The target was a HIRAN domain-containing protein from the Terrabacteria group.

Target sequence: MIPLGNDTVLPFIQVDCRGWDIFKNRARNLREAAACESLQASQGYHNSWLTLHEDKKNKYDPNAIELLVRGEAFGNAGYIAKEQTEAVRKLAELCSCKVGDLHVTIARKDFDHLKNVPLVVYGHLIVKDELVNFKQREVI

Starting binder sequence: SAINEILDILIDFLEKPFFKEVVKKNYSKKSQKLVKRILKNLKKAKKEGSIKAAKEVIKDAKEVAKREPKHKDVFSFFTRGAKKVLKALKAQ

This is the structural model for those sequences.
């Protein structure tokens, strides 16, 4: 959890992007997103280039969460590991937002040798009660 | 629309003050001219639906990627975005 002052914290989890390397276009999407994200970060700008999308019409797994480059405009870059999608949903619930409103950062830029590309997923939590939020900070 | 969304993403990136400084400090004079031309042609494609402007963005983004290999994947993003715009404009 990353505090942003007295009334906002950034709860986060680390998850894996899988299936990014199965198709040439999907692998290119992730590489391009990583390059743009890295350039922005080198200049102090940490805007997400990936968005999460609940792929509810997925015939193989209706609970699947896909990664999209700048939404559907540029397309799929992989999927959240199947065993981690519930943690992402719980993070969204904690932050009172949709899964697609969460922010994503690619945790490693040199991932070409990895099947599982680590991501940091985070949201914003408005802190209203210092005592209650202090205890919640320890759990997350 | 999908075309306008793609163009807005590409234009917004080139107009960020941080990116203008990266270009000014690190790119050759030729690459700086190409980036300005890319921005001009992206705006023209948005305003006029110009197929020719979209084609010029593809050409120029490939050239910048060649000349500035440290950022080749950034300009691959532009090439691919402009190709999507071109395909959509031709389908209208």
């Amino acid at each position: 959890m990353i505090p942003l002052g007295n009334d906002t914290v950034l709860p986060f989890i680390q998850v894996d992007c899988r299936g990014w390397d199965i198709f040439k276009n999907r692998a290119r999407n992730l590489r391009e997103a990583a390059a743009c994200e890295s350039l922005q970060a080198s200049q102090g700008y940490h805007n997400s280039w990936l968005t999460l999308h609940e792929d509810k019409k997925n015939k193989y797994d209706p609970n699947a969460i896909e990664l999209l480059v700048r939404g559907e405009a540029f397309g799929n870059a992989g999927y959240i590991a199947k065993e981690q999608t519930e943690a992402v949903r719980k993070l969204a619930e904690l932050c009172s937002c949709k899964v697609g409103d969460l922010h994503v950062t690619i945790a490693r830029k040199d991932f070409d040798h990895l099947k599982n590309v680590p991501l940091v997923v985070y949201g914003h939590l408005i802190v209203k009660d210092e005592l209650v939020n202090f205890k919640q900070r320890e759990v997350i | 629309s999908a075309i306008n969304e793609i163009l807005d993403i590409l234009i917004d990136f080139l107009e960020k003050p941080f990116f203008k400084e990266v270009v000014k400090k690190n790119y050759s004079k030729k690459s700086q001219k190409l980036v300005k031309r890319i921005l001009k042609n992206l705006k023209k494609a948005k305003k006029e639906g110009s197929i020719k402007a979209a084609k010029e963005v593809i050409k120029d983004a490939k050239e910048v990627a060649k000349r500035e290999p440290k950022h080749k994947d950034v300009f691959s993003f532009f090439t691919r975005g402009a190709k999507k715009v071109l395909k959509a404009l031709k389908a209208q």

All structures and binding effects described here were computed, and none was measured.

The first candidate combined F13L, F19Y and A45T, and was predicted to outperform the starting binder. In the binder's first helix, F13 had rested against target L39 and W49; the smaller leucine kept W49 and met Q40 instead. Binder residue 19, in a loop, lost its contact with target L39, while residue 45 had no steady contact before or after. The binder's K16 and P17 took over from F18 at target Y45 and Q43. No substitution could be credited alone, and all three were carried into the current lead.

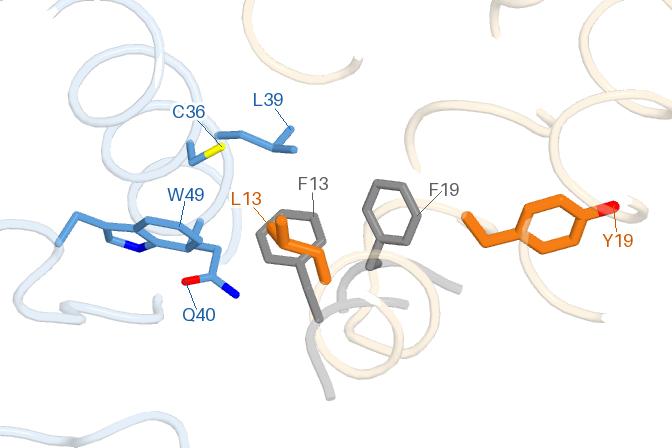
F13L and F19Y near target C36, L39, Q40 and W49, with old side chains gray, new ones orange and target residues blue. Dashes in these pictures mark polar contacts in a single prediction; a bond that most other predictions lack is treated as absent in the text.

In the D73L and S76A variant, the predicted hold on the target was far weaker. In the binder's fifth helix, D73 had lain against target R31, and S76 had hydrogen-bonded to target E32. The variant had no reliable placement, but removing polar groups beside these charged residues was a plausible cost. The pair was discarded.

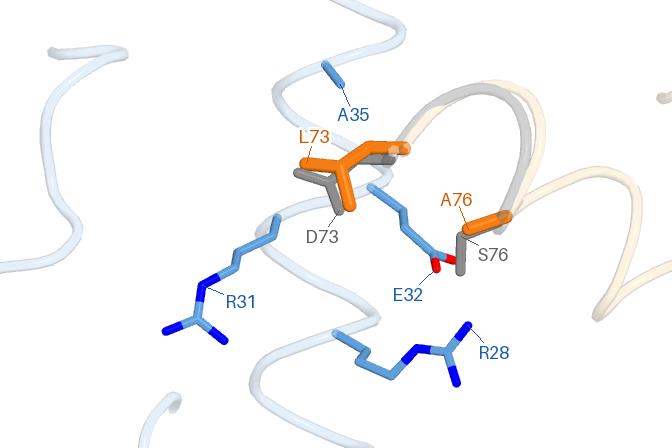
D73L and S76A near target R28, R31, E32 and A35.

For the R80H and K84R variant, the interface was predicted to bind about as well as the current lead's. R80, in the fifth helix, had formed a salt bridge with target E32 and hydrogen bonds with N29 and the F74 backbone, while sitting near the like-charged R28. Histidine instead hydrogen-bonded to target R28 and E32, and the binder's R84 bonded to the backbone of target A73. One polar network seemed to replace another, and neither substitution was kept.

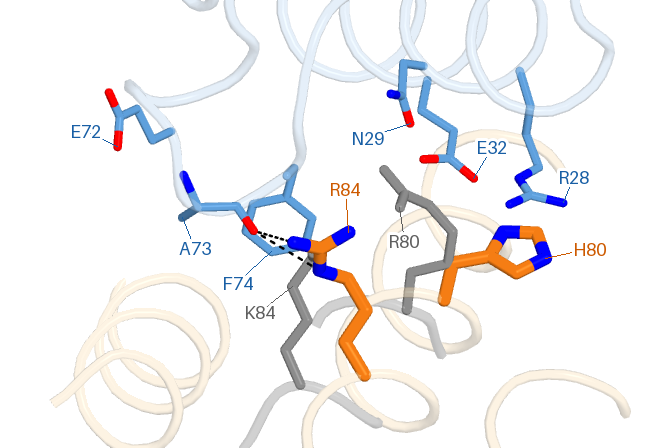
R80H and K84R near target R28, N29, E32, A73 and F74.

With K16D and P17Q, the binder was predicted to fall far short of the current lead. Both loop residues had touched target Y45, and P17 had also touched Q43. Neither replacement made a steady contact. Lysine's long chain and proline's ring may have offered better surfaces to the tyrosine, and both were retained.

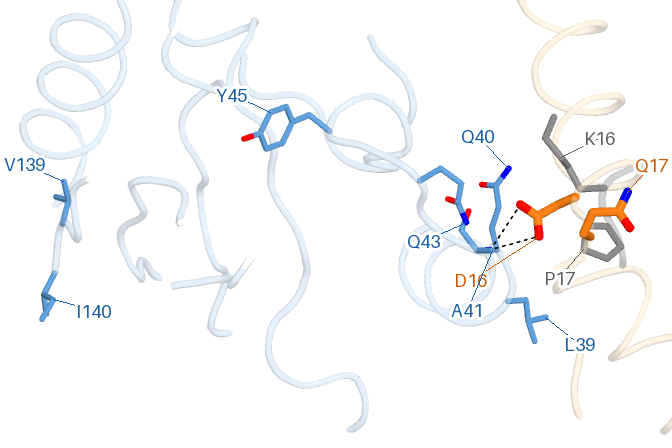
K16D and P17Q near target L39, Q40, Q43 and Y45.

In the S76I and F77H variant, the modelled grip was much weaker, and no dependable bound arrangement emerged. The binder's F77 had nestled among target E32, C36, W49 and F74, a largely nonpolar patch that probably suited histidine poorly. Isoleucine also could not supply the hydrogen bond from S76 to target E32. Both substitutions were dropped.

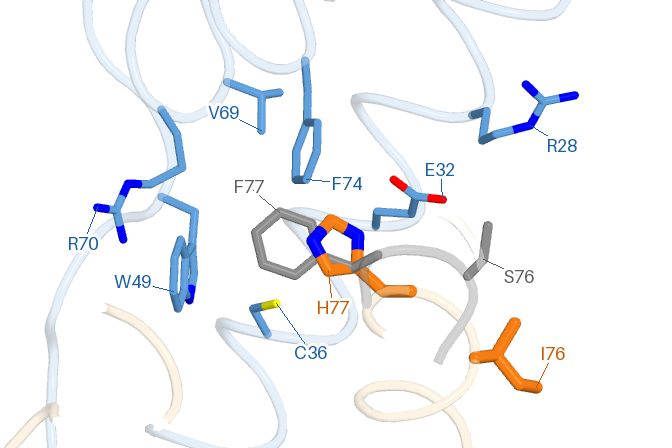
S76I and F77H near target E32, C36, W49 and F74.

For the F18E variant, the interface was expected to bind far worse. The binder's loop phenylalanine had leaned on target L39, whereas glutamate only grazed L39, Q40 and A41. Binder K16 and P17 also lost contacts with target Y45 and Q43. A charge beside the nonpolar leucine may have unsettled the loop, and F18 stayed.

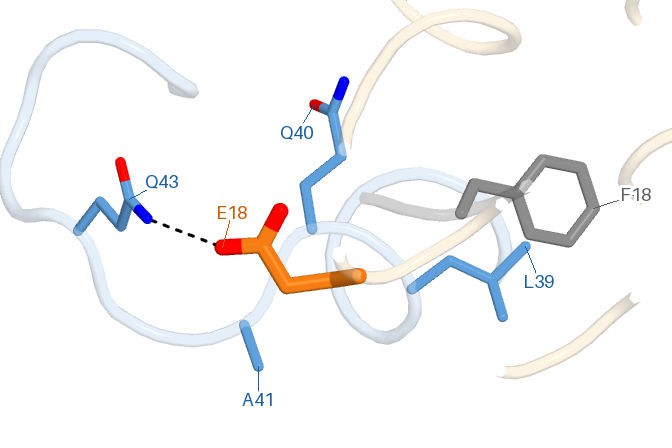
F18E near target L39, Q40, A41 and Q43, with the old binder laid onto the new pose.

The candidate carrying L14A and F77I was predicted to surpass the current lead. Binder position 14 had no steady target contact in either form. I77 touched the same target residues as phenylalanine had, E32, C36, W49 and F74, so this patch did not require an aromatic ring. Binder V22 gained contacts with target L39 and Q43, while I6 and K84 lost theirs with F74. The compact isoleucine may have let the helices settle differently, though its effect was not isolated. Both substitutions entered the current lead.

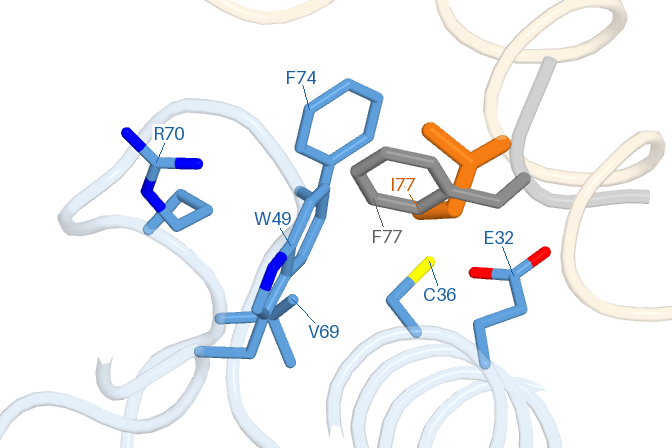
F77I near target E32, C36, W49 and F74.

In the I9L and F18K variant, the computed hold was far weaker. In the first helix, leucine kept I9's contacts with target W49, R70 and F74. The binder's F18, which in the current lead reached target L39, Q43 and Y45, gave way to a lysine touching only L39. A charge at position 18 was again suspect, although leucine's different shape could have contributed. The pair was rejected.

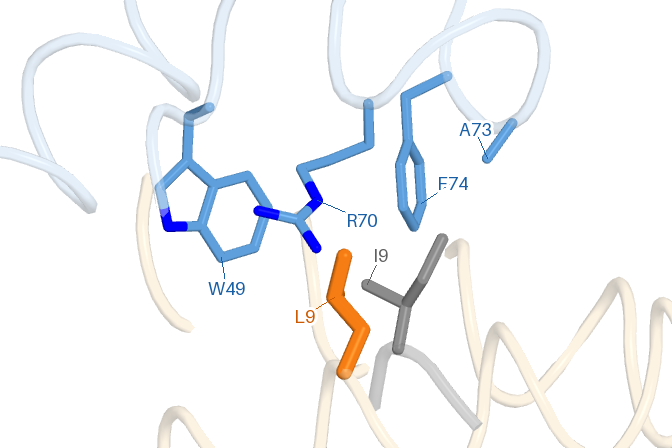
I9L near target W49, R70, A73 and F74.

For the I9E variant, predicted binding was far worse. Glutamate formed a salt bridge with target R70 but lost W49, and the binder's V74 and I77 both lost target C36. The ion pair apparently could not make up for poorer nonpolar packing, so I9 remained.

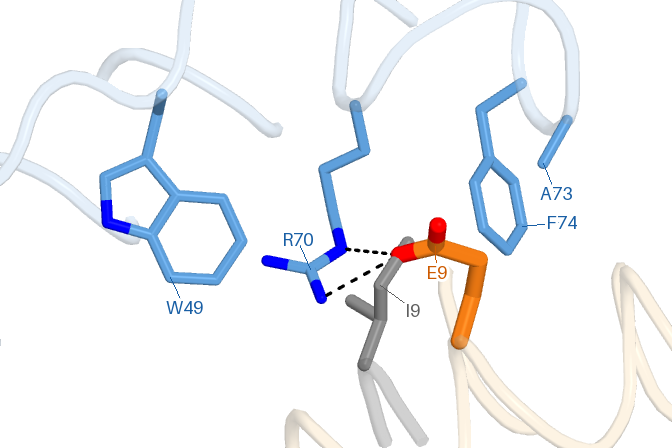
I9E near target W49, R70, A73 and F74.

With E21P, the binder was predicted to outperform the current lead. This second-helix residue only brushed target Q43 before and after, so contacts did not explain the gain. Proline restricts the backbone and may have steadied the region following the loop. The substitution was carried forward.

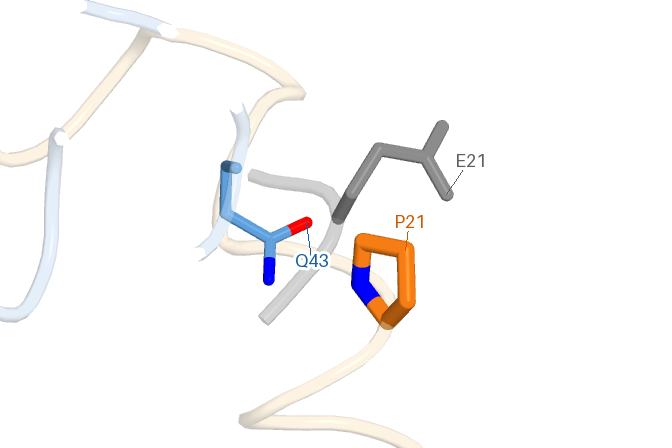
E21P near target Q43.

In the I9L and V22A variant, the predicted hold was weaker. L9 again preserved the contacts with target W49, R70 and F74, while shortening the binder's V22 in the second helix removed its contact with target Q43. Either that loss or a subtler misfit of leucine could have been responsible, and neither substitution was adopted.

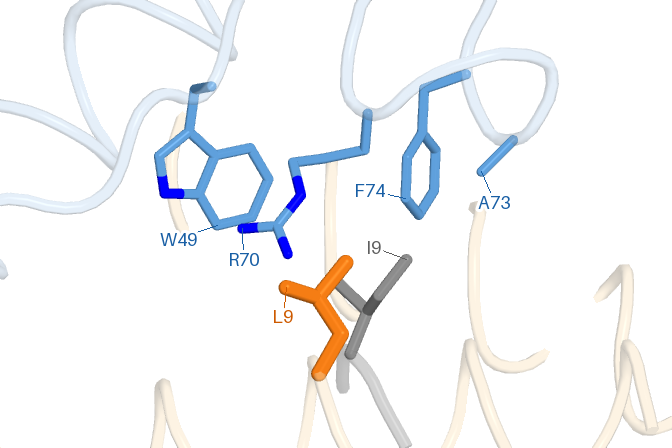
I9L near target W49, R70, A73 and F74.

For the L13Y, I77V and R80L variant, the interface was expected to bind much worse, and its placement was uncertain. The substitutions enlarged one of the binder's partners for target W49, shrank another, and removed the polar group that R80 had offered to target N29 and E32. Any of these could have mattered, and all were set aside.

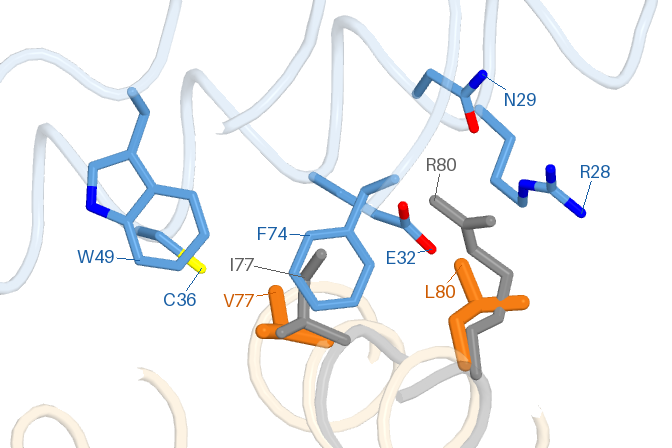
I77V and R80L near target R28, N29, E32, C36, W49 and F74, with the variant laid onto the earlier design's pose.

The candidate with F18K and Y19F was predicted to underperform the current lead, in which neither loop residue now made a steady contact. Both replacements touched target L39, and K18 hydrogen-bonded to the backbone of target S38, while binder L13 lost target Q40. The added contacts did not account for the decline, though it fitted the earlier results with a charge at position 18. The pair was not kept.

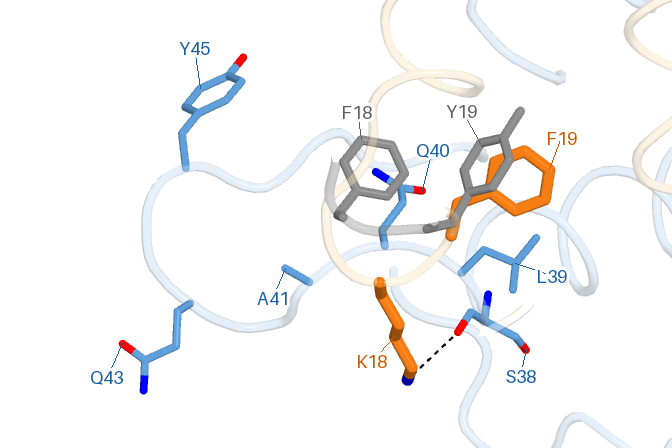
F18K and Y19F near target S38, L39, Q40 and Q43.

In the D73N and K84L variant, the modelled hold was far weaker, with no trustworthy bound structure. The binder's D73 had touched target R31, whereas K84 had only skimmed target A73 and F74. Each substitution removed a charge from the fifth helix, but these modest contacts did not explain so large a loss. Both were discarded.

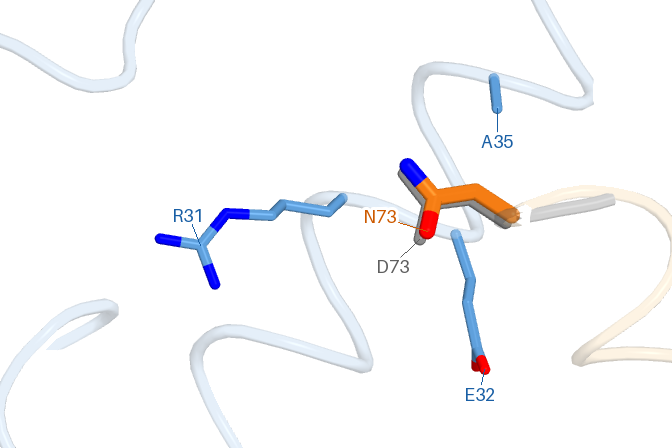
D73N near target R31, E32 and A35.

For the I9Y, L13I and R80K variant, computed binding was far worse. Lysine kept the salt bridge to target E32 and the hydrogen bond to N29, but lost the bond to the F74 backbone. Binder Y9 and I77 both lost target W49, and I13 lost Q40. Disturbed packing around the tryptophan was a likely contributor, and none of the three was retained.

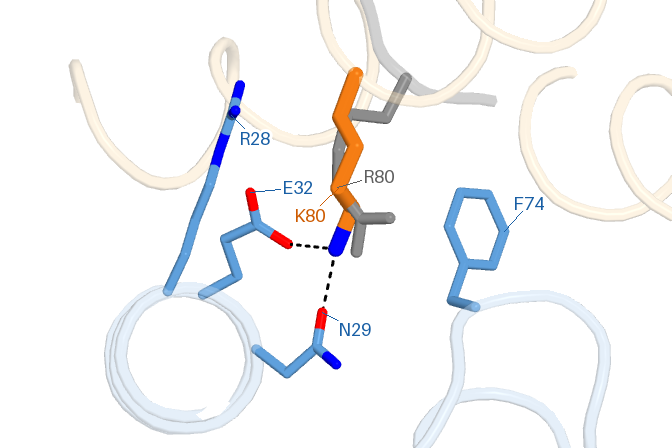
R80K near target R28, N29, E32 and F74.

With F18L and D73N, the binder was predicted to perform about like the current lead, which stayed in place. L18 touched target L39, and N73 kept the contact with target R31. Position 18 thus seemed to accept another nonpolar residue, and position 73 to manage without a charge. This cast suspicion on K84L in the earlier pairing, although it was never tested alone.

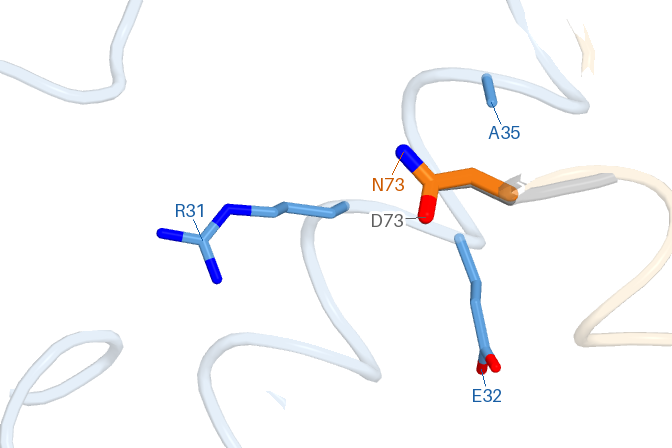
D73N near target R31, E32 and A35.

The best design overall carried F13L, L14A, F19Y, E21P, A45T and F77I. It was predicted to bind far better than the starting binder, with a confidently modelled interface.

Final binder sequence: SAINEILDILIDLAEKPFYKPVVKKNYSKKSQKLVKRILKNLKKTKKEGSIKAAKEVIKDAKEVAKREPKHKDVFSIFTRGAKKVLKALKAQ

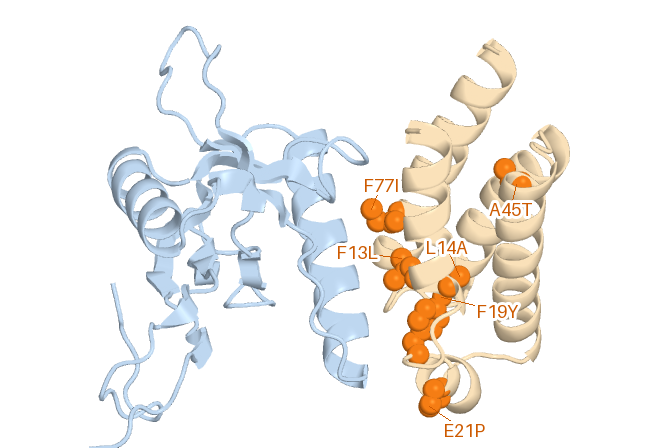
The final complex, with the target pale blue, the binder pale orange and side chains that differ from the start as orange spheres.

For this target, the predictions favored a nonpolar core of binder I9, L13 and I77 around target W49, extending to C36 and F74, with binder V74 against target A35, C36 and L39. Medium-sized aliphatic side chains suited this core, whereas glutamate at position 9 did not, even with a salt bridge. Beside the core, they favored hydrogen-bonding partners for target E32: serine at binder position 76 and arginine at 80, where histidine was tolerated alongside K84R. Aspartate or asparagine at 73 suited target R31, and valine at 22 met target Q43.

Around the binder's loop, the predictions favored proline at 21, a nonpolar residue at 18, and keeping K16 and P17. They argued against charges at 9 or 18 and, less certainly because these came with other substitutions, against histidine at 77, tyrosine at 9 or 13, and nonpolar replacements at 76, 80 or 84.